User: Here is the target, a DUF305 domain-containing protein from Actinomycetota: MASHLAGNPSAMLAVIADHLERYHEQIGDMVPHYQHDDQGDMINALVEAERSLRTAARLVRKASKTATPRH

Here is the starting antibody Fv: VH: EVQLVESGGGVVQPGGSLRLSCAASGFTFSSYNMHWVRQAPGKGLEWVSVILGGSGDTYYADSVKGRFSISRDDSKNSLYLQMNSLRTEDTALYYCAKIEYHYDSEEHYWYLYIDVWGQGTTVTVSS VL: QSVLTQPPSASGTPGQRVTISCSGSSSNIEDGGANWYQQLPGTAPKLLIYSNNKRPSGVPDRFSGSKSGTSASLAISGLQSEDEADYYCAAFDGIFIAVFGGGTKLTVL

How does it sit?

Advisor: It lies across a mostly helical surface. VH W110, in CDR-H3, rests against target G28, V31, P32, Q35, V47 and E50. CDR-L3 covers target N44 through R51, while VL E30 and VL D31 form salt bridges with target R58.

All structures and binding effects here are computed, not measured. Numbering is sequential along each chain, and residues without a VH or VL label are the target's.

User: Give me a call on VH G to S at position 53, VH G to H at 54 and VL G to Q at 32: keep, cut, or indifferent?

Advisor: Cut; predicted binding worsens sharply. These glycines lay beside N44, D41 and R51, respectively. Larger residues may not fit, but there is no reliable pose to show it.

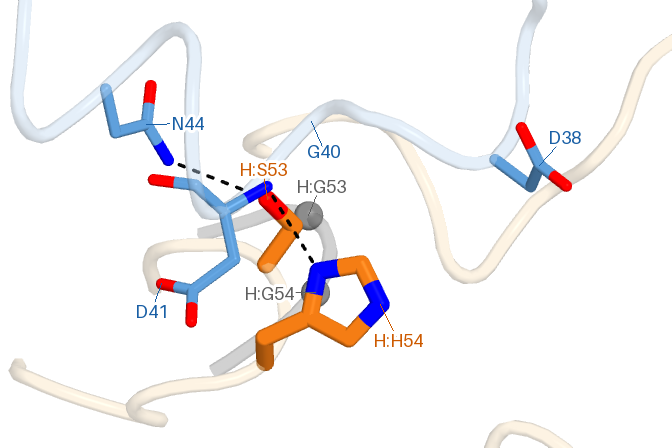
VH G to S at 53 and G to H at 54 near D41 and N44, with old side chains gray, new ones orange and target residues blue. These views use one predicted model apiece and draw its polar contacts as dashes; the text goes by what most predictions agree on, which may be fewer bonds.

User: Is VH G to P at 53, with VL F to W at 92 and F to Y at 96, harmful or helpful?

Advisor: Helpful, by prediction, and this becomes the running best. VH P53, in CDR-H2, trades a backbone hydrogen bond to N44 for packing against G40. VL W92 retains the backbone bond to R51, and VL Y96 adds a hydrogen bond to E48. Any of the three could contribute.

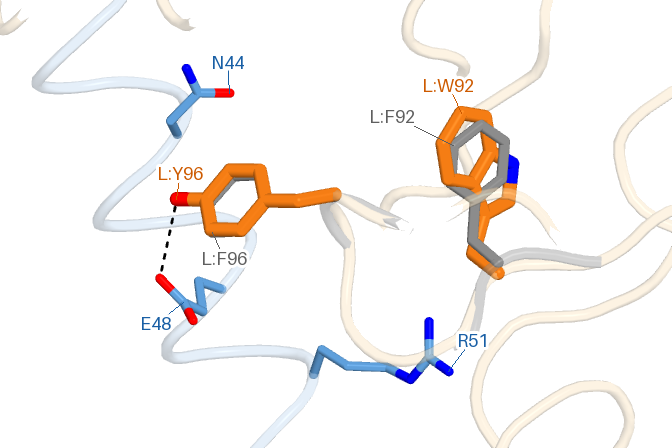
VL F to W at 92 and F to Y at 96, with N44, E48 and R51.

User: Classify binding after VH G to I at 54, VH Y to R at 111 and VL W to Y at 92: increased, decreased, or unchanged.

Advisor: Greatly decreased, as modelled. VH I54 meets D41 and VL Y92 still bonds to R51, but VH R111 loses the tyrosine's hydrogen bond to R54. A positive charge may be unwelcome beside that arginine.

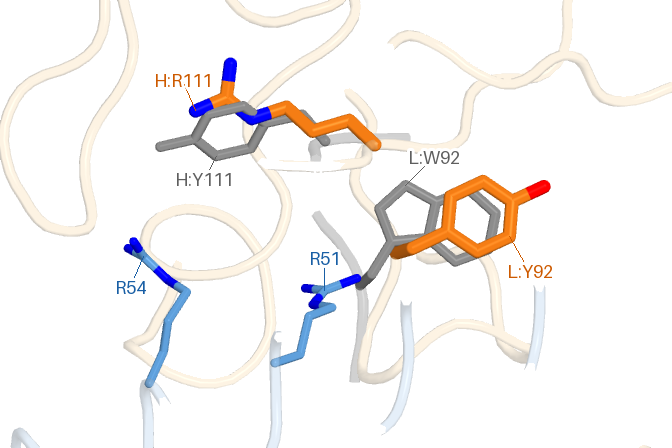
VL W to Y at 92 and VH Y to R at 111, with R51 and R54.

User: Tell me whether VH S to P at 31, VH E to S at 107 and VL S to G at 26 affect binding.

Advisor: They don't appear to in the prediction, so the running best stands. VH P31 exchanges a hydrogen bond to H36 for contact with D38. VH S107 gives up the R54 salt bridge, and VL G26 only grazes R58.

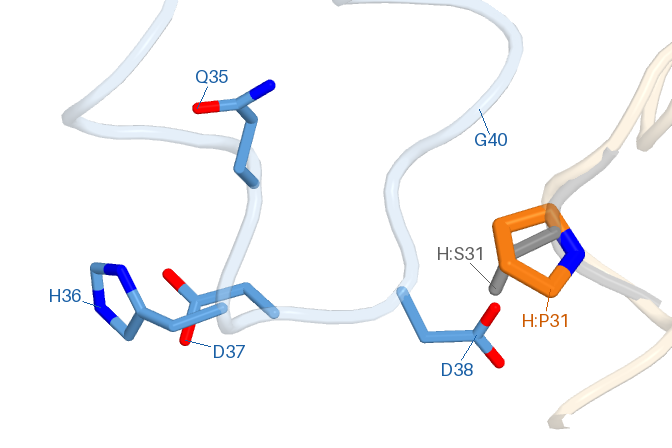
VH S to P at 31, near H36 and D38.

User: What are VH Y to Q at 111, VL S to Q at 26 and VL D to Y at 31 likely to do?

Advisor: Likely diminish predicted binding severely. Both new VL residues hydrogen-bond to R58, but the aspartate's salt bridge disappears, and VH Q111 loses hold of R54. Neutral hydrogen bonds may be poor substitutes for the charge pair.

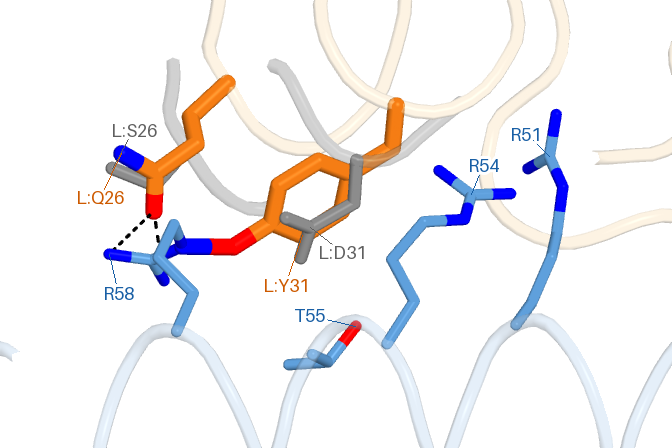
VL D to Y at 31 and S to Q at 26, with R54, T55 and R58.

User: Do VH P to G at 53, VH Y to Q at 109 and VL G to Y at 32 leave binding intact?

Advisor: No, they badly impair modelled binding. VL Y32 gains contacts with R51 and T55, but the proline's packing against G40 goes. Where VH Y109 covered E50, R51 and R54, glutamine reaches only R54, perhaps for want of a broad ring.

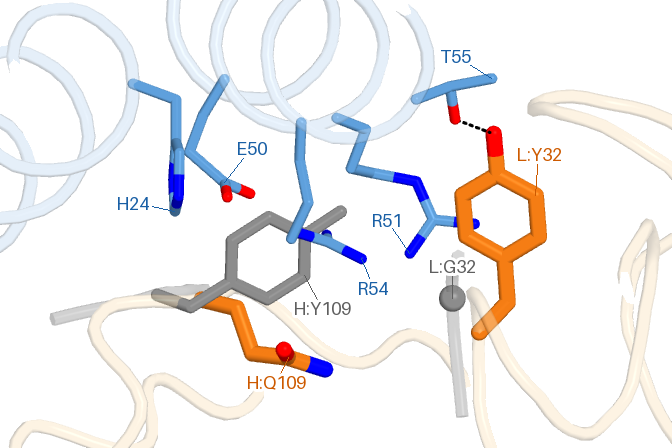
VH Y to Q at 109 and VL G to Y at 32, with E50, R51, R54 and T55.

User: Keep, cut, or indifferent: VH Y to N at 103, VH E to S at 107 and VL N to D at 28?

Advisor: Keep; predicted binding improves, giving a new running best. The contacts don't readily explain it. VH N103 lets go of G28, D29 and H33, VH S107 drops the R54 salt bridge, and VL D28 only skims R51, though its charge may suit that arginine. Elsewhere, VH W110 gains packing against Q35 and E50.

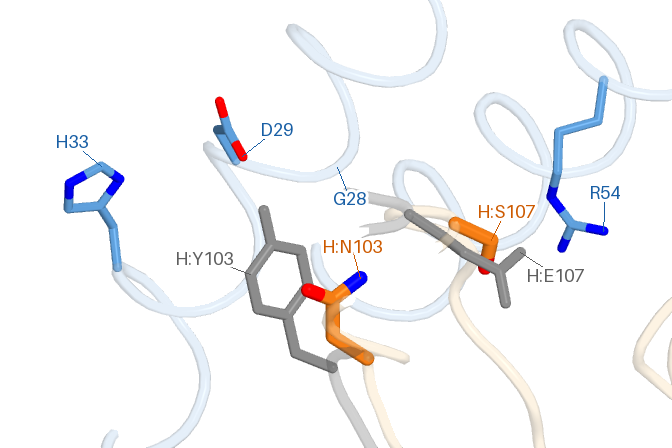
VH Y to N at 103 and E to S at 107, with G28, D29, H33 and R54.

User: Is VH S to L at 31, with VL G to H at 32 and G to Y at 94, harmful or helpful?

Advisor: Very harmful, the prediction says. The serine bonded to D38, and both glycines lay by R51. Crowding there is plausible, but no dependable pose emerges.

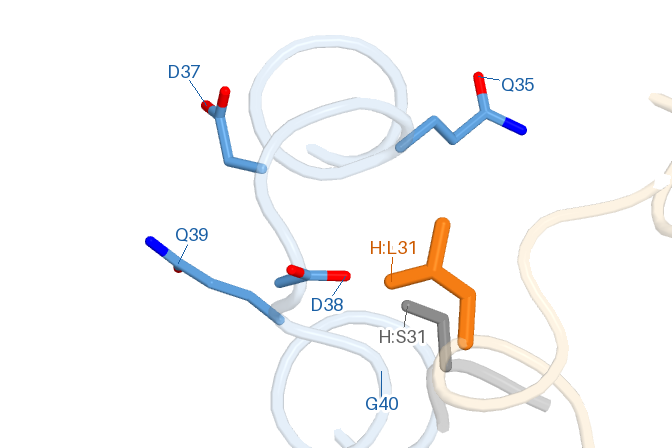
VH S to L at 31, near Q35 and D38.

User: Classify the effect of VH S to K at 31 and P to A at 53.

Advisor: Computed binding is about unchanged, and neither swap is kept. VH K31 leaves D38 to lean on Q35, while VH A53 trades G40 packing for a backbone bond to N44. These exchanges may balance.

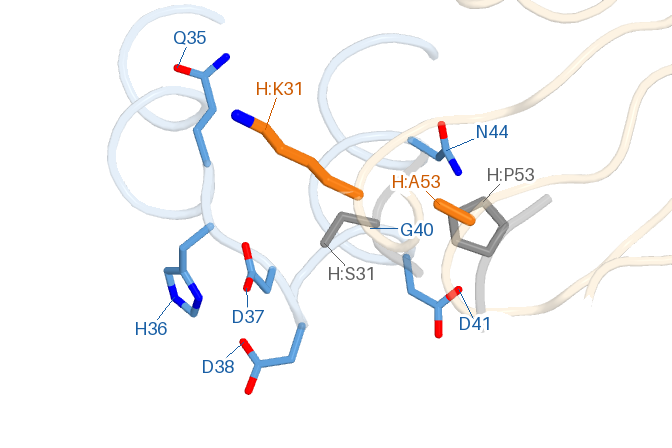
VH S to K at 31 and P to A at 53, with Q35, D38, G40 and N44.

User: Tell me whether VH S to N at 30, with VL D to N at both 28 and 93, affects binding.

Advisor: It isn't predicted to, so the running best stays. VH N30 loses a hydrogen bond to D38, and both VL positions remain at the fringe of R51. This argues against the charge of VL D28 being essential.

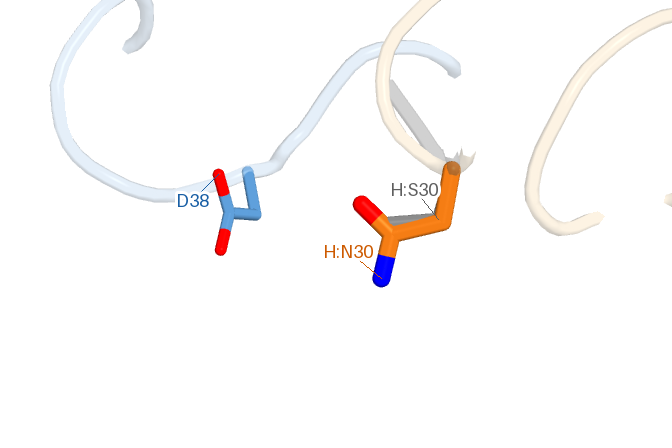
VH S to N at 30, beside D38.

User: What are VL E to Y at 30, I to T at 95 and Y to H at 96 likely to do?

Advisor: Diminish binding, by prediction. VL Y30 touches R58 but cannot form the salt bridge. VL T95 and VL H96 stay on E48, yet both lose packing against N44, possibly because they are smaller.

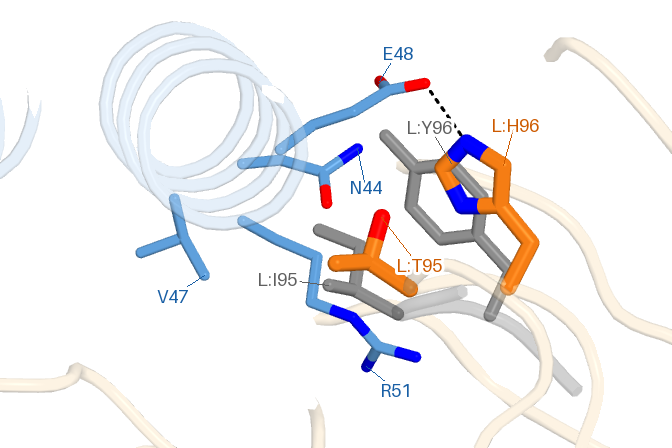
VL I to T at 95 and Y to H at 96, with N44, V47, E48 and R51.

User: Do VH S to P at 31 and VL Y to F at 96 leave binding intact?

Advisor: Yes, and predicted binding improves, making this design the running best. VH P31 rests against D38 instead of hydrogen-bonding to it. VL F96 loses the bond to E48 but still lies against N44 and E48. Packing may matter more here than hydroxyls, which must shed water to bind.

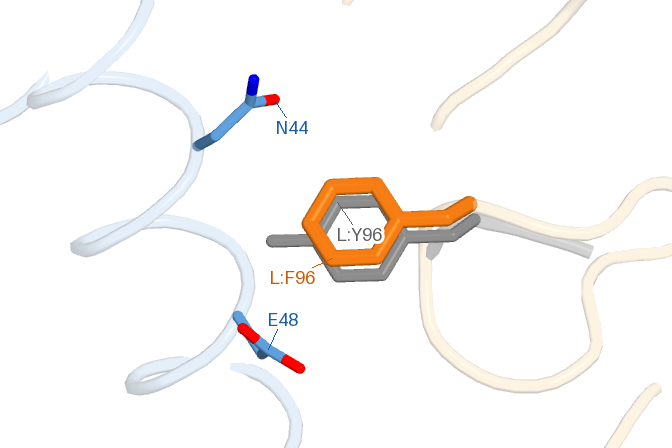
VL Y to F at 96, with N44 and E48.

User: Give me a call on VH P to K at 31, VH W to F at 110 and VL G to Y at 32.

Advisor: Cut; computed binding falls steeply, with no trustworthy pose. Phenylalanine cannot reproduce tryptophan's hydrogen bond to the G28 backbone and offers less surface. Removing the proline by D38 or adding bulk near R51 could also contribute.

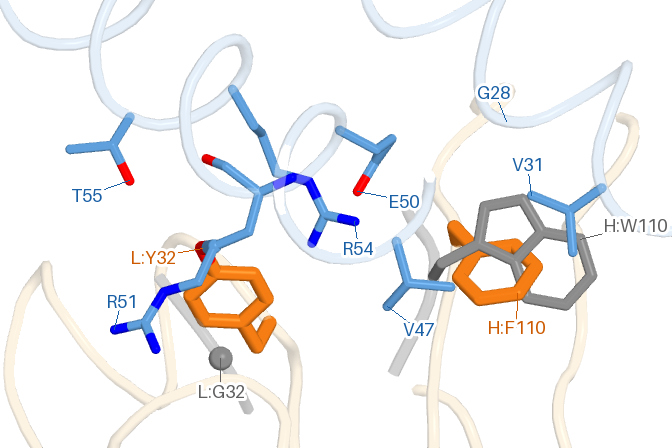
VH W to F at 110 and VL G to Y at 32, with G28, V47, E50 and R51.

User: Is VH L to G at 112 with VL E to F at 30 harmful or helpful?

Advisor: Strongly harmful, as modelled. VL F30 loses both the salt bridge and the packing with R58. VH L112 hardly reached V47, but glycine may loosen CDR-H3, since VH W110 loses contacts with Q35 and R54.

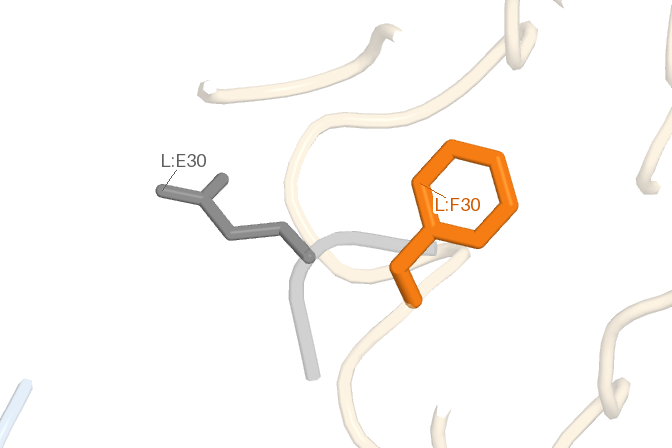
VL E to F at 30, with the old binder overlaid on the new pose and no target residue close enough to draw.

User: Classify the effect of VL D to N at 31, G to A at 32 and I to T at 95.

Advisor: Predicted binding is much decreased. VL N31 keeps its backbone bond to R54 but loses T55 and R58, and the VL E30 salt bridge goes too. VL A32 only brushes R51, while VL T95 leaves N44 and V47. Lost charge and lost packing may both matter.

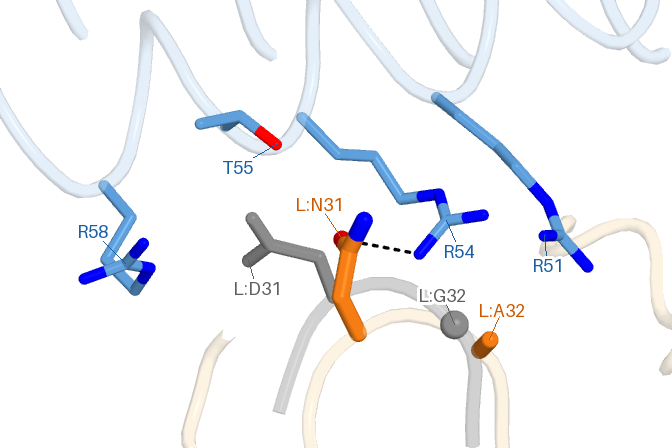
VL D to N at 31 and G to A at 32, with R51, R54, T55 and R58.

User: Tell me whether VH S to A at 107 with VL I to Y at 95 affects binding.

Advisor: It seems to: predicted binding weakens greatly. VH A107 remains marginal to H24, and VL Y95 keeps the packing against N44, V47 and E48 while adding a hydrogen bond to N44. The contacts leave this drop unexplained.

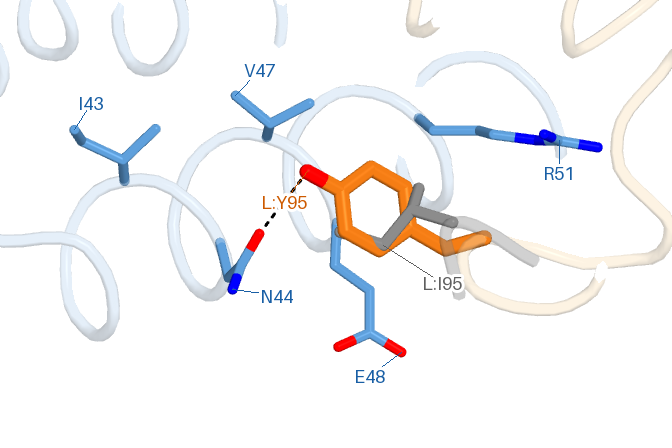
VL I to Y at 95, with N44, V47 and E48.

User: Which design is best overall?

Advisor: The one carrying VH P31, P53, N103 and S107 with VL D28 and W92. It is predicted to bind far better than the start, with a confidently modelled interface: VH: EVQLVESGGGVVQPGGSLRLSCAASGFTFSPYNMHWVRQAPGKGLEWVSVILPGSGDTYYADSVKGRFSISRDDSKNSLYLQMNSLRTEDTALYYCAKIEYHNDSESHYWYLYIDVWGQGTTVTVSS VL: QSVLTQPPSASGTPGQRVTISCSGSSSDIEDGGANWYQQLPGTAPKLLIYSNNKRPSGVPDRFSGSKSGTSASLAISGLQSEDEADYYCAAWDGIFIAVFGGGTKLTVL

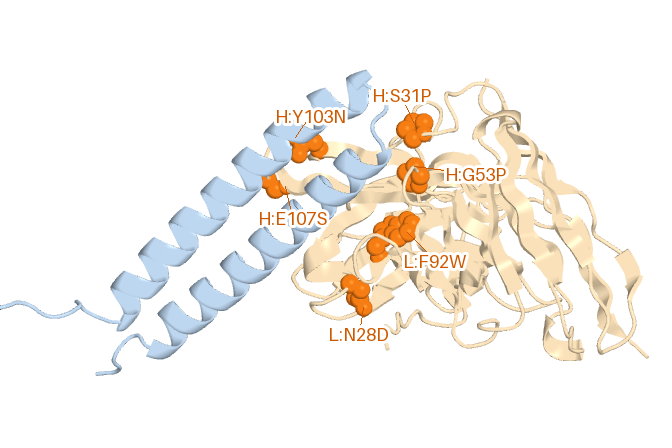
The final complex, with the target pale blue, the binder pale orange and side chains that differ from the start as orange spheres.

User: What does this target want from a binder?

Advisor: The predictions favor an aromatic CDR-H3: VH W110 spanning G28 to Q35 and reaching V47 and E50, VH Y101 against I43, N44 and V47, and tyrosines at VH 109 and 111 near R54. They favor acidic side chains at VL 30 and 31 for R58, and hydrophobic VL I95 and VL F96 over N44 and E48. Backbone bonds from VL S27, W92 and G94 hold R51, while prolines at VH 31 and 53 fit against D38 and G40.

They suggest avoiding neutral replacements for those acids, changes to VL I95, and anything larger than glycine at VL 32. Every design with such a swap fares worse, though always alongside other swaps, so each preference is an inference.